# Mutating a nanobody against an SMI1/KNR4 family protein

The target is an SMI1/KNR4 family protein from Gammaproteobacteria.

Target sequence: MSIEKEAREFKEKTGIELPVSLVELYKEKGNGGFGPDCGMLGIITGHKTDLDDSILSLYQSFCSGDPDDPNWVWPKELVPFIHVGCAIHYCIDSTSSASSVIEFDPTDYASEVGPKDHFREVCPSFMEWVASNV

Starting nanobody, numbered sequentially rather than by an antibody scheme: QVQLVESGGGLVQAGGSLRLSCAASGSISGAIFTGWYRQAPGKQRELVAAIIGGRVLYYADSVKGRFTLSRDNAKNTVYLQMNSLKPEDTAVYYCNVNGSDDYWGQGTQVTVSS

This is the structural model for those sequences.
């Protein structure tokens, strides 16, 4: 399946349009498996996590959350594209013009006290992140 | 307020198995993060396995294929099945549930003899 076909299927299944910068990168480099850490994830097929997740399956898992917890709400615009270790994922913000890169850290550092901020911006532009890391 | 109680630790020979349990006094199904950490003497605490949003999404490289994390929401209990144990797995194992508050168990000792 072509990258364009997978990006179209992603939108059909999620309602989210993948940023053009990500789609064009994948057309150039392949359906994941390149880049830092454990490798960029394939959109639907291609490179997967050790637990067999693609961008799509991971996004759907985060959006589904726990059906018994109405307080679990995944920000719909955030699309995970790489696992960077220790359960930390980087996401692309599909609604920002530069497509910011947002870190999702579900873990707790032992010394931290108070409410957790599981999200932080690590790069204001996906293309800038790519230039430094891919 | 949720209280976490670990059990199932002990002394076992290399190649053996143990099943750790972490029983919660209340619902843990709403936690964004549920996981097991371990800490060996003189070492930093490390994340072993984690459930994020209802699915297991992390295992440390050192335990992949040997450890299995699961959760039973009806019993408010999280399990870590540890197979093919090695002396390097010797540590205190802690369960952690992170939701609106951050909860830790007291720890359970696992000792693997050669």
């Amino acid at each position: 399946m072509s990258i364009e076909k997978e990006a179209r299927e992603f939108k059909e299944k999620t309602g989210i349009e993948l940023p053009v910068s990500l789609v064009e990168l994948y057309k150039e480099k392949g359906n994941g498996g390149f880049g830092p850490d454990c490798g960029m994830l394939g959109i639907i097929t291609g490179h997967k996590t050790d637990l067999d997740d693609s961008i799509l399956s991971l996004y759907q898992s985060f959006c589904s959350g726990d059906p018994d917890d109405p307080n679990w709400v995944w920000p719909k615009e955030l699309v995970p594209f790489i696992h960077v270790g220790c359960a930390i994922h980087y996401c692309i913000d599909s609604t920002s013009s530069a497509s910011s890169v947002i870190e999702f850290d579900p873990t707790d550092y032992a010394s931290e006290v108070g409410p957790k901020d599981h999200f932080r911006e690590v790069c204001p532009s996906f293309m800038e992140w790519v230039a430094s890391n891919v | 307020q949720v209280q976490l109680v670990e059990s199932g630790g002990g002394l076992v020979q290399a190649g053996g198995s143990l099943r750790l349990s972490c029983a919660a006094s209340g619902s843990i199904s709403g936690a964004i993060f549920t996981g097991w950490y371990r800490q060996a003497p003189g070492k930093q605490r490390e994340l072993v396995a984690a459930i994020i949003g209802g699915r297991v999404l992390y295992y440390a490289d050192s335990v992949k294929g040997r450890f299995t994390l699961s959760r039973d929401n009806a019993k408010n209990t999280v399990y870590l099945q540890m197979n093919s144990l090695k002396p390097e797995d010797t540590a205190v194992y802690y369960c952690n549930v992170n939701g609106s508050d951050d909860y830790w168990g007291q720890g359970t000792q696992v000792t693997v003899s050669s």

Every structure and binding effect here comes from a computer model's assessment of the interface, not from measurement.

## 1. What do G30→D and L57→I do together?

Predicted affinity is far lower, and the starting design remains the incumbent. Binder G30 in CDR1 grazes target D66 and D69, while L57 in CDR2 rests against target L58 and F62. The variant cannot be placed reliably, but an aspartate beside two target carboxylates plausibly causes repulsion.

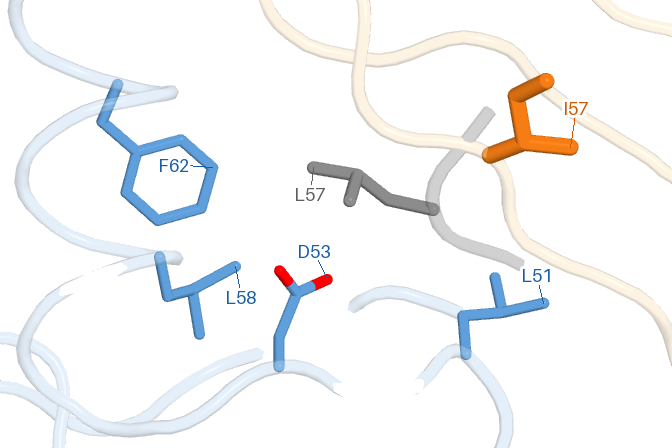
L57→I on the earlier pose, with the old side chain gray, the new one orange, and target residues including L58 and F62 blue. Only one of the repeated predictions is pictured each time, with dashes for its possible hydrogen bonds; some don't hold up in repeat predictions, and the text doesn't count them.

## 2. How do S29→L and Y58→F fare?

Predicted binding is essentially unchanged, so neither is kept. Leucine turns position 29's glancing contact with target D68 into packing, and binder N73 gains a hydrogen bond to that aspartate. Phenylalanine preserves the contacts of binder Y58 with target H83, C86 and A87, suggesting that the hydroxyl is dispensable.

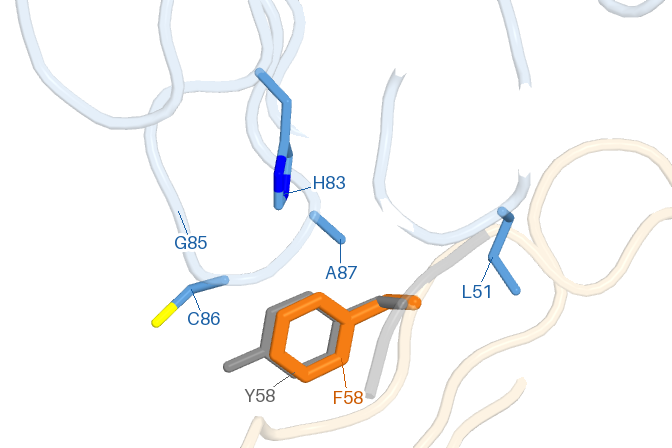
Y58→F beside target H83, C86 and A87.

## 3. What happens with Y58→W?

The modelled interaction gets weaker, and tyrosine stays. Its fit against target H83, C86 and A87 gives way to an uncertain pose. The fused rings of tryptophan may be too bulky for this patch.

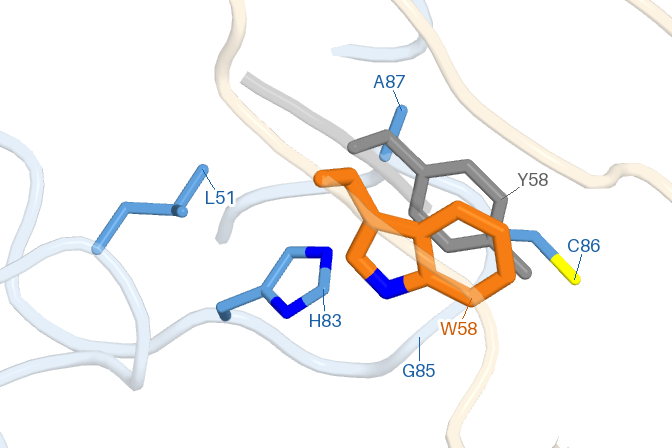
Y58→W with target H83, C86 and A87.

## 4. What is the effect of V56→W?

This mutation is computed to be strongly unfavorable and is dropped. Binder V56 in CDR2 only brushes target L51, and the variant has no dependable binding arrangement. A light contact need not mean spare room: tryptophan may displace the neighboring residues of the loop.

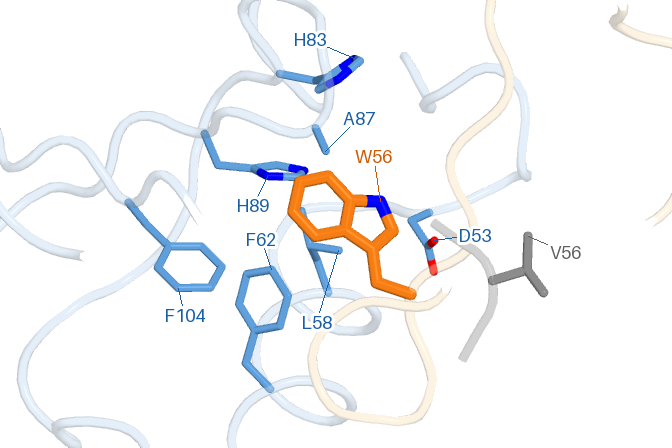
V56→W laid onto the earlier pose, near target L58, F62 and H89.

## 5. Do I32→E and D102→W change anything?

Predicted affinity holds about level, and the incumbent stays. Binder I32 in CDR1 nestles against target W72, F104 and H118. Glutamate keeps W72, loses F104 and hydrogen-bonds to H118. In CDR3, position 102 exchanges a faint contact with target K116 for packing against target Y109.

Binder S29 and G53 also gain hydrogen bonds to the backbones of target D68 and D66 respectively, while binder R55 leaves target S61. These gains and losses may cancel.

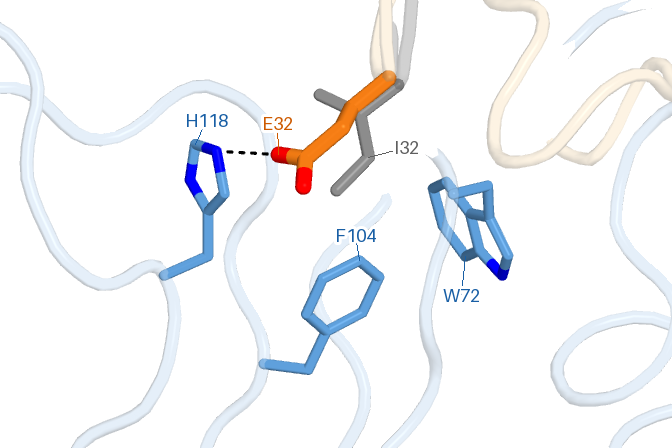
I32→E among target W72, F104 and H118.

## 6. Where do R55→L and D102→F lead?

Predicted binding is sharply reduced, and both are discarded. Binder R55 in CDR2 forms a salt bridge with target D53 and leans on S61, whereas binder D102 hardly reaches target K116. Losing the salt bridge is a reasonable suspect, though two mutations and an unresolved pose leave the cause open.

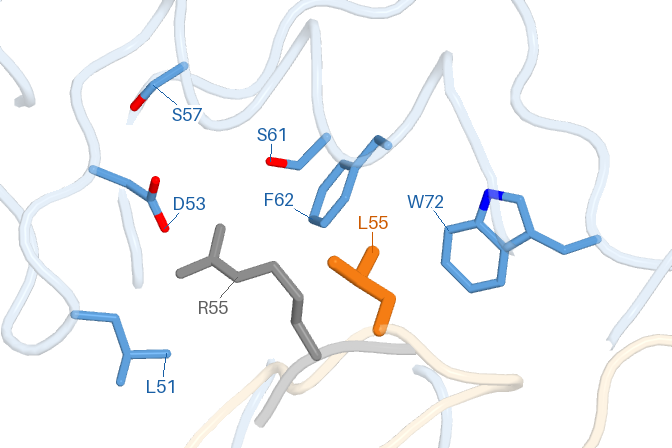
R55→L near target D53, S57 and S61.

## 7. How does N98→V affect the design?

Predicted affinity is much higher, making this variant the incumbent. Binder N98 in CDR3 skims target P106, T107, D108, K116 and H118, while valine skims only P106 and H118. The contacts do not explain the gain. Valine may steady the loop, or avoid the cost of partly burying a polar amide.

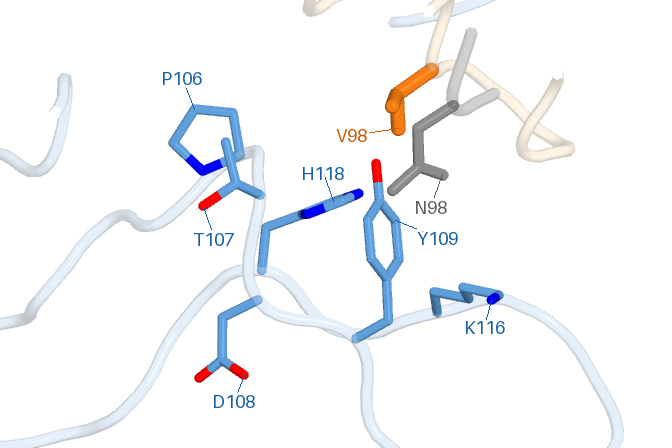
N98→V alongside target P106, T107 and H118.

## 8. What comes of I52→Q and Y58→I?

The modelled interaction gets far weaker, so the pair is rejected. Binder I52 in CDR2 sits against the nonpolar target residues A87, F104 and P106, and binder Y58 covers target H83, C86 and A87. The new contacts are uncertain, but adding an amide to a greasy patch and removing an aromatic ring could each be costly.

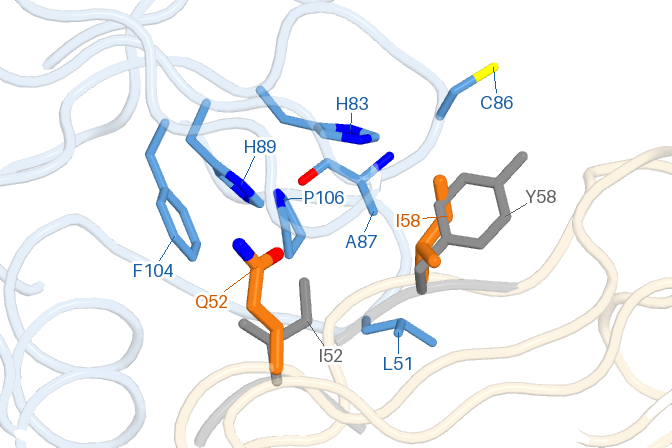
I52→Q and Y58→I on the earlier pose, with target H83, C86, A87, F104 and P106.

## 9. What about G53→R with G54→S?

The pair is computed to be highly unfavorable and is left behind. Neither CDR2 glycine has a steady target contact in the incumbent, and the variant has no trustworthy pose, so contacts offer no explanation. These particular side chains may crowd the interface or alter the loop's turn.

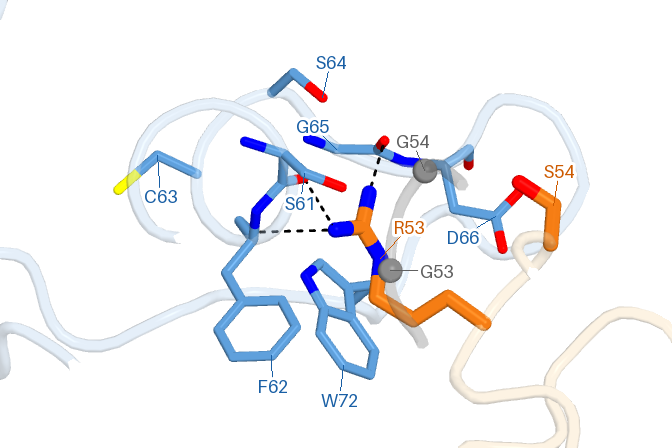
G53→R and G54→S near target F62, G65, D66 and W72.

## 10. How do A31→G and L57→I play out?

Predicted binding stays about the same, and neither is adopted. CDR1 position 31 goes from no steady contact to grazing target W72, and binder I57 retains leucine's partners, target L58 and F62. Binder Y37 replaces F33 against target T107, binder V98 settles against target H118, and binder I52 loses target A87.

Tolerance of L57→I here points toward G30→D as the problem in round 1, although the backgrounds differ.

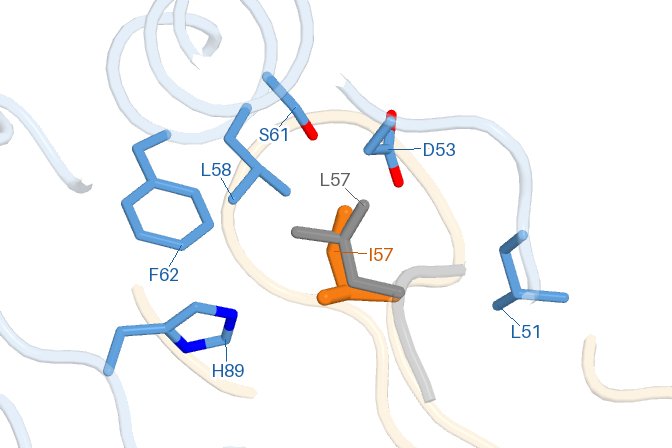
L57→I beside target L51, L58 and F62.

## 11. What does V56→W do with V98 in place?

Predicted affinity is again far lower, and V56 stays. As in round 4, a slight contact with target L51 gives way to an unreliable pose. The repeat suggests a local problem with bulk that the CDR3 mutation cannot offset.

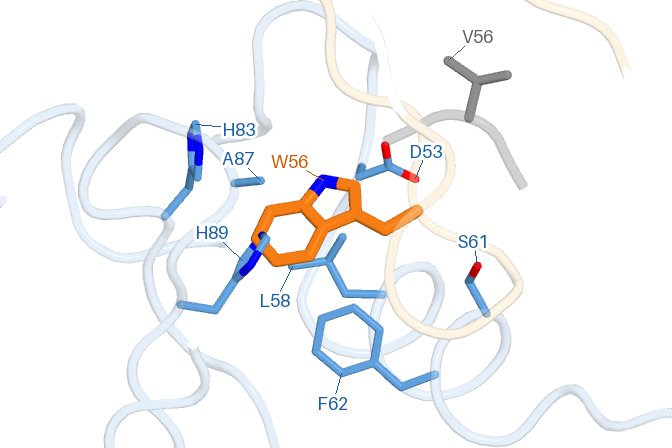
V56→W laid onto the incumbent's pose, near target L58, F62 and H83.

## 12. Does G30→Q make a difference?

The mutation is computed to be roughly neutral and is not retained. Glycine scarcely meets target D69, while glutamine lies against target D69 and N71 and adds a backbone hydrogen bond to D69. Polar contacts compete with water, which may be why these bring no clear benefit.

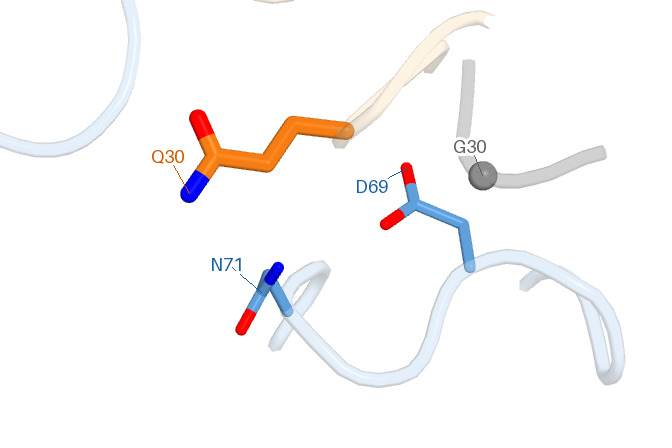
G30→Q with target D69 and N71, the old binder laid onto the new pose.

## 13. What follows from G53→L and D102→K?

Predicted binding is improved, and both join V98 in the incumbent. Where glycine had no steady partner, binder L53 tucks against target F62, G65 and W72 and makes a backbone-to-backbone hydrogen bond with D66. Position 102 trades its marginal contact with target K116 for a salt bridge to target D108 and packing against Y109.

Leucine suits an aromatic patch and lysine complements an acid, but this round cannot apportion the credit.

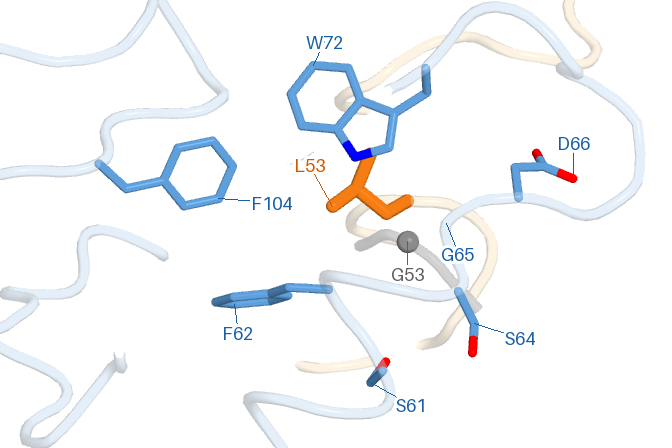
G53→L among target F62, G65, D66 and W72.

## 14. How does the design respond to S100→G?

The modelled interaction weakens, so serine is retained. Binder S100 in CDR3 makes a backbone hydrogen bond to target Y109, which glycine merely brushes. Binder K102 also loses its packing against Y109, and binder N73 its hydrogen bond to target D68. Glycine's flexibility may loosen the loop.

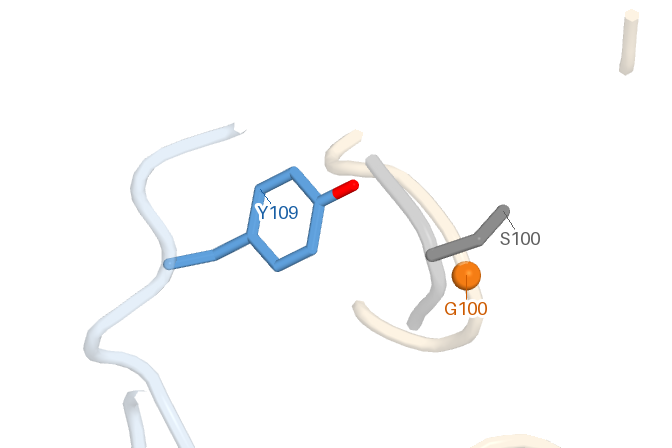
S100→G next to target Y109.

## 15. What does L57→V bring?

Predicted affinity is much lower, and leucine stays. Valine loses target L58 and F62, making only faint contact with target L51 and A87. Binder I52 picks up target F62 and binder R55 picks up target S61, while binder K102 slips off target Y109. Since isoleucine keeps both original partners in round 10, valine is probably too short.

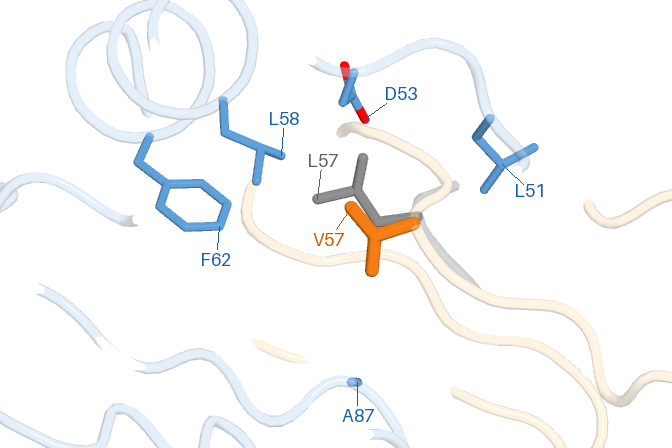
L57→V with target L51, L58, F62 and A87.

## 16. How do V56→I and L57→W combine?

They are computed to be very unfavorable, and neither is kept. Position 56 moves from grazing target L51 to lying against target S61 and F62. Binder W57, however, abandons target L58 and F62 and only skims L51, which binder Y59 no longer presses against. The added bulk may shift CDR2 out of its fit.

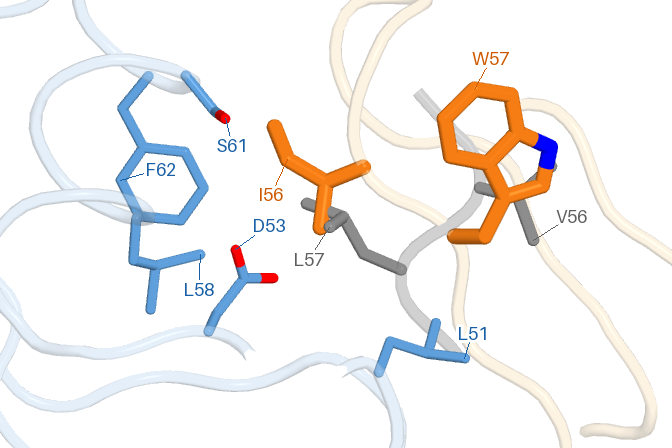
V56→I and L57→W near target L51, L58, S61 and F62.

## 17. What results from I32→N and R55→F?

Predicted binding falls steeply, leaving the incumbent in place. Binder I32 now contacts target W72, F104, P106 and H118, and binder R55 pairs with target D53. The variant's placement is uncertain, and either mutation could be responsible. As in round 6, though, a large loss accompanies removal of the arginine.

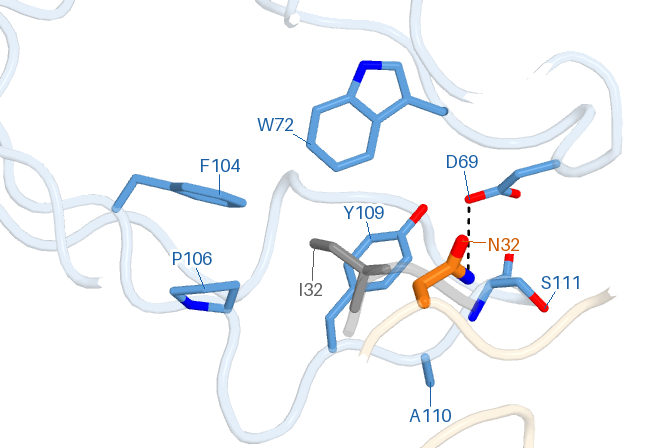
I32→N with target W72, F104 and P106.

## 18. Where do Y58→L and Y59→F take the design?

The modelled interaction becomes much weaker, and both are dropped. Binder Y58 rests on target H83 and C86, and binder Y59 on target L51, but the variant's contacts cannot be assigned. Rounds 2 and 8 hint that position 58 needs its ring, although Y59→F is never tested alone.

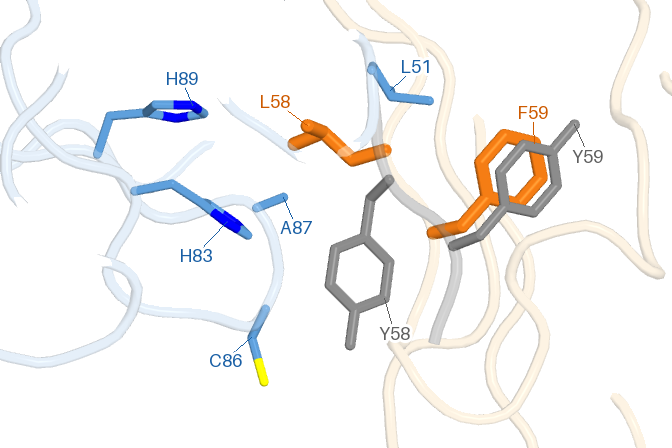
Y58→L and Y59→F beside target L51, H83 and C86.

## The final design

The overall best design carries G53→L, N98→V and D102→K. Its interface is confidently modelled, and its predicted affinity is far higher than that of the start.

Final sequence: QVQLVESGGGLVQAGGSLRLSCAASGSISGAIFTGWYRQAPGKQRELVAAIILGRVLYYADSVKGRFTLSRDNAKNTVYLQMNSLKPEDTAVYYCNVVGSDKYWGQGTQVTVSS

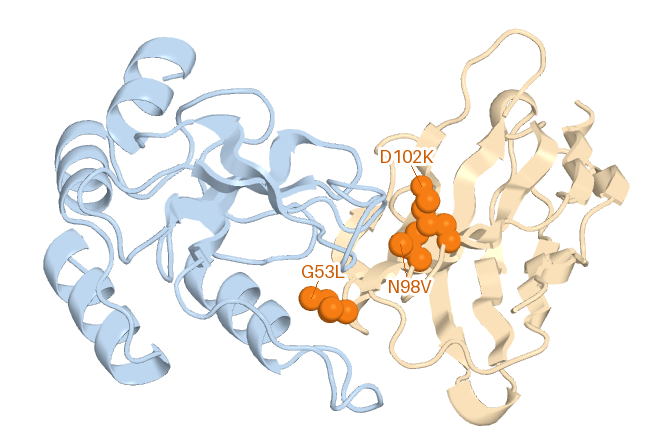
The final complex, with the target pale blue, the binder pale orange and the mutated side chains as orange spheres.

## What this target wants from a binder

The predictions favor a hydrophobic center. Binder I32, I52, L53 and L57 cover a surface built around target L58, F62, W72, F104 and P106, with binder F33 alongside on target P106 and T107. Position 57 appears to need leucine or isoleucine. Position 58 suits tyrosine or phenylalanine against target H83 and C86, while binder Y59 covers target L51.

Around that center, they favor positive charges facing target acids: binder R55 with D53, K102 with D108, and framework K64 and R71 with D50 and D66. In CDR3, they prefer serine to glycine at 100, and valine at 98 gives the clearest single gain, ending up against target T107 and Y109.

The predictions argue against tryptophan at binder positions 56 and 58, and valine at 57. Less certainly, because the evidence comes from paired mutations, they discourage an acid at 30, tryptophan at 57, an aliphatic residue at 58 and the loss of R55.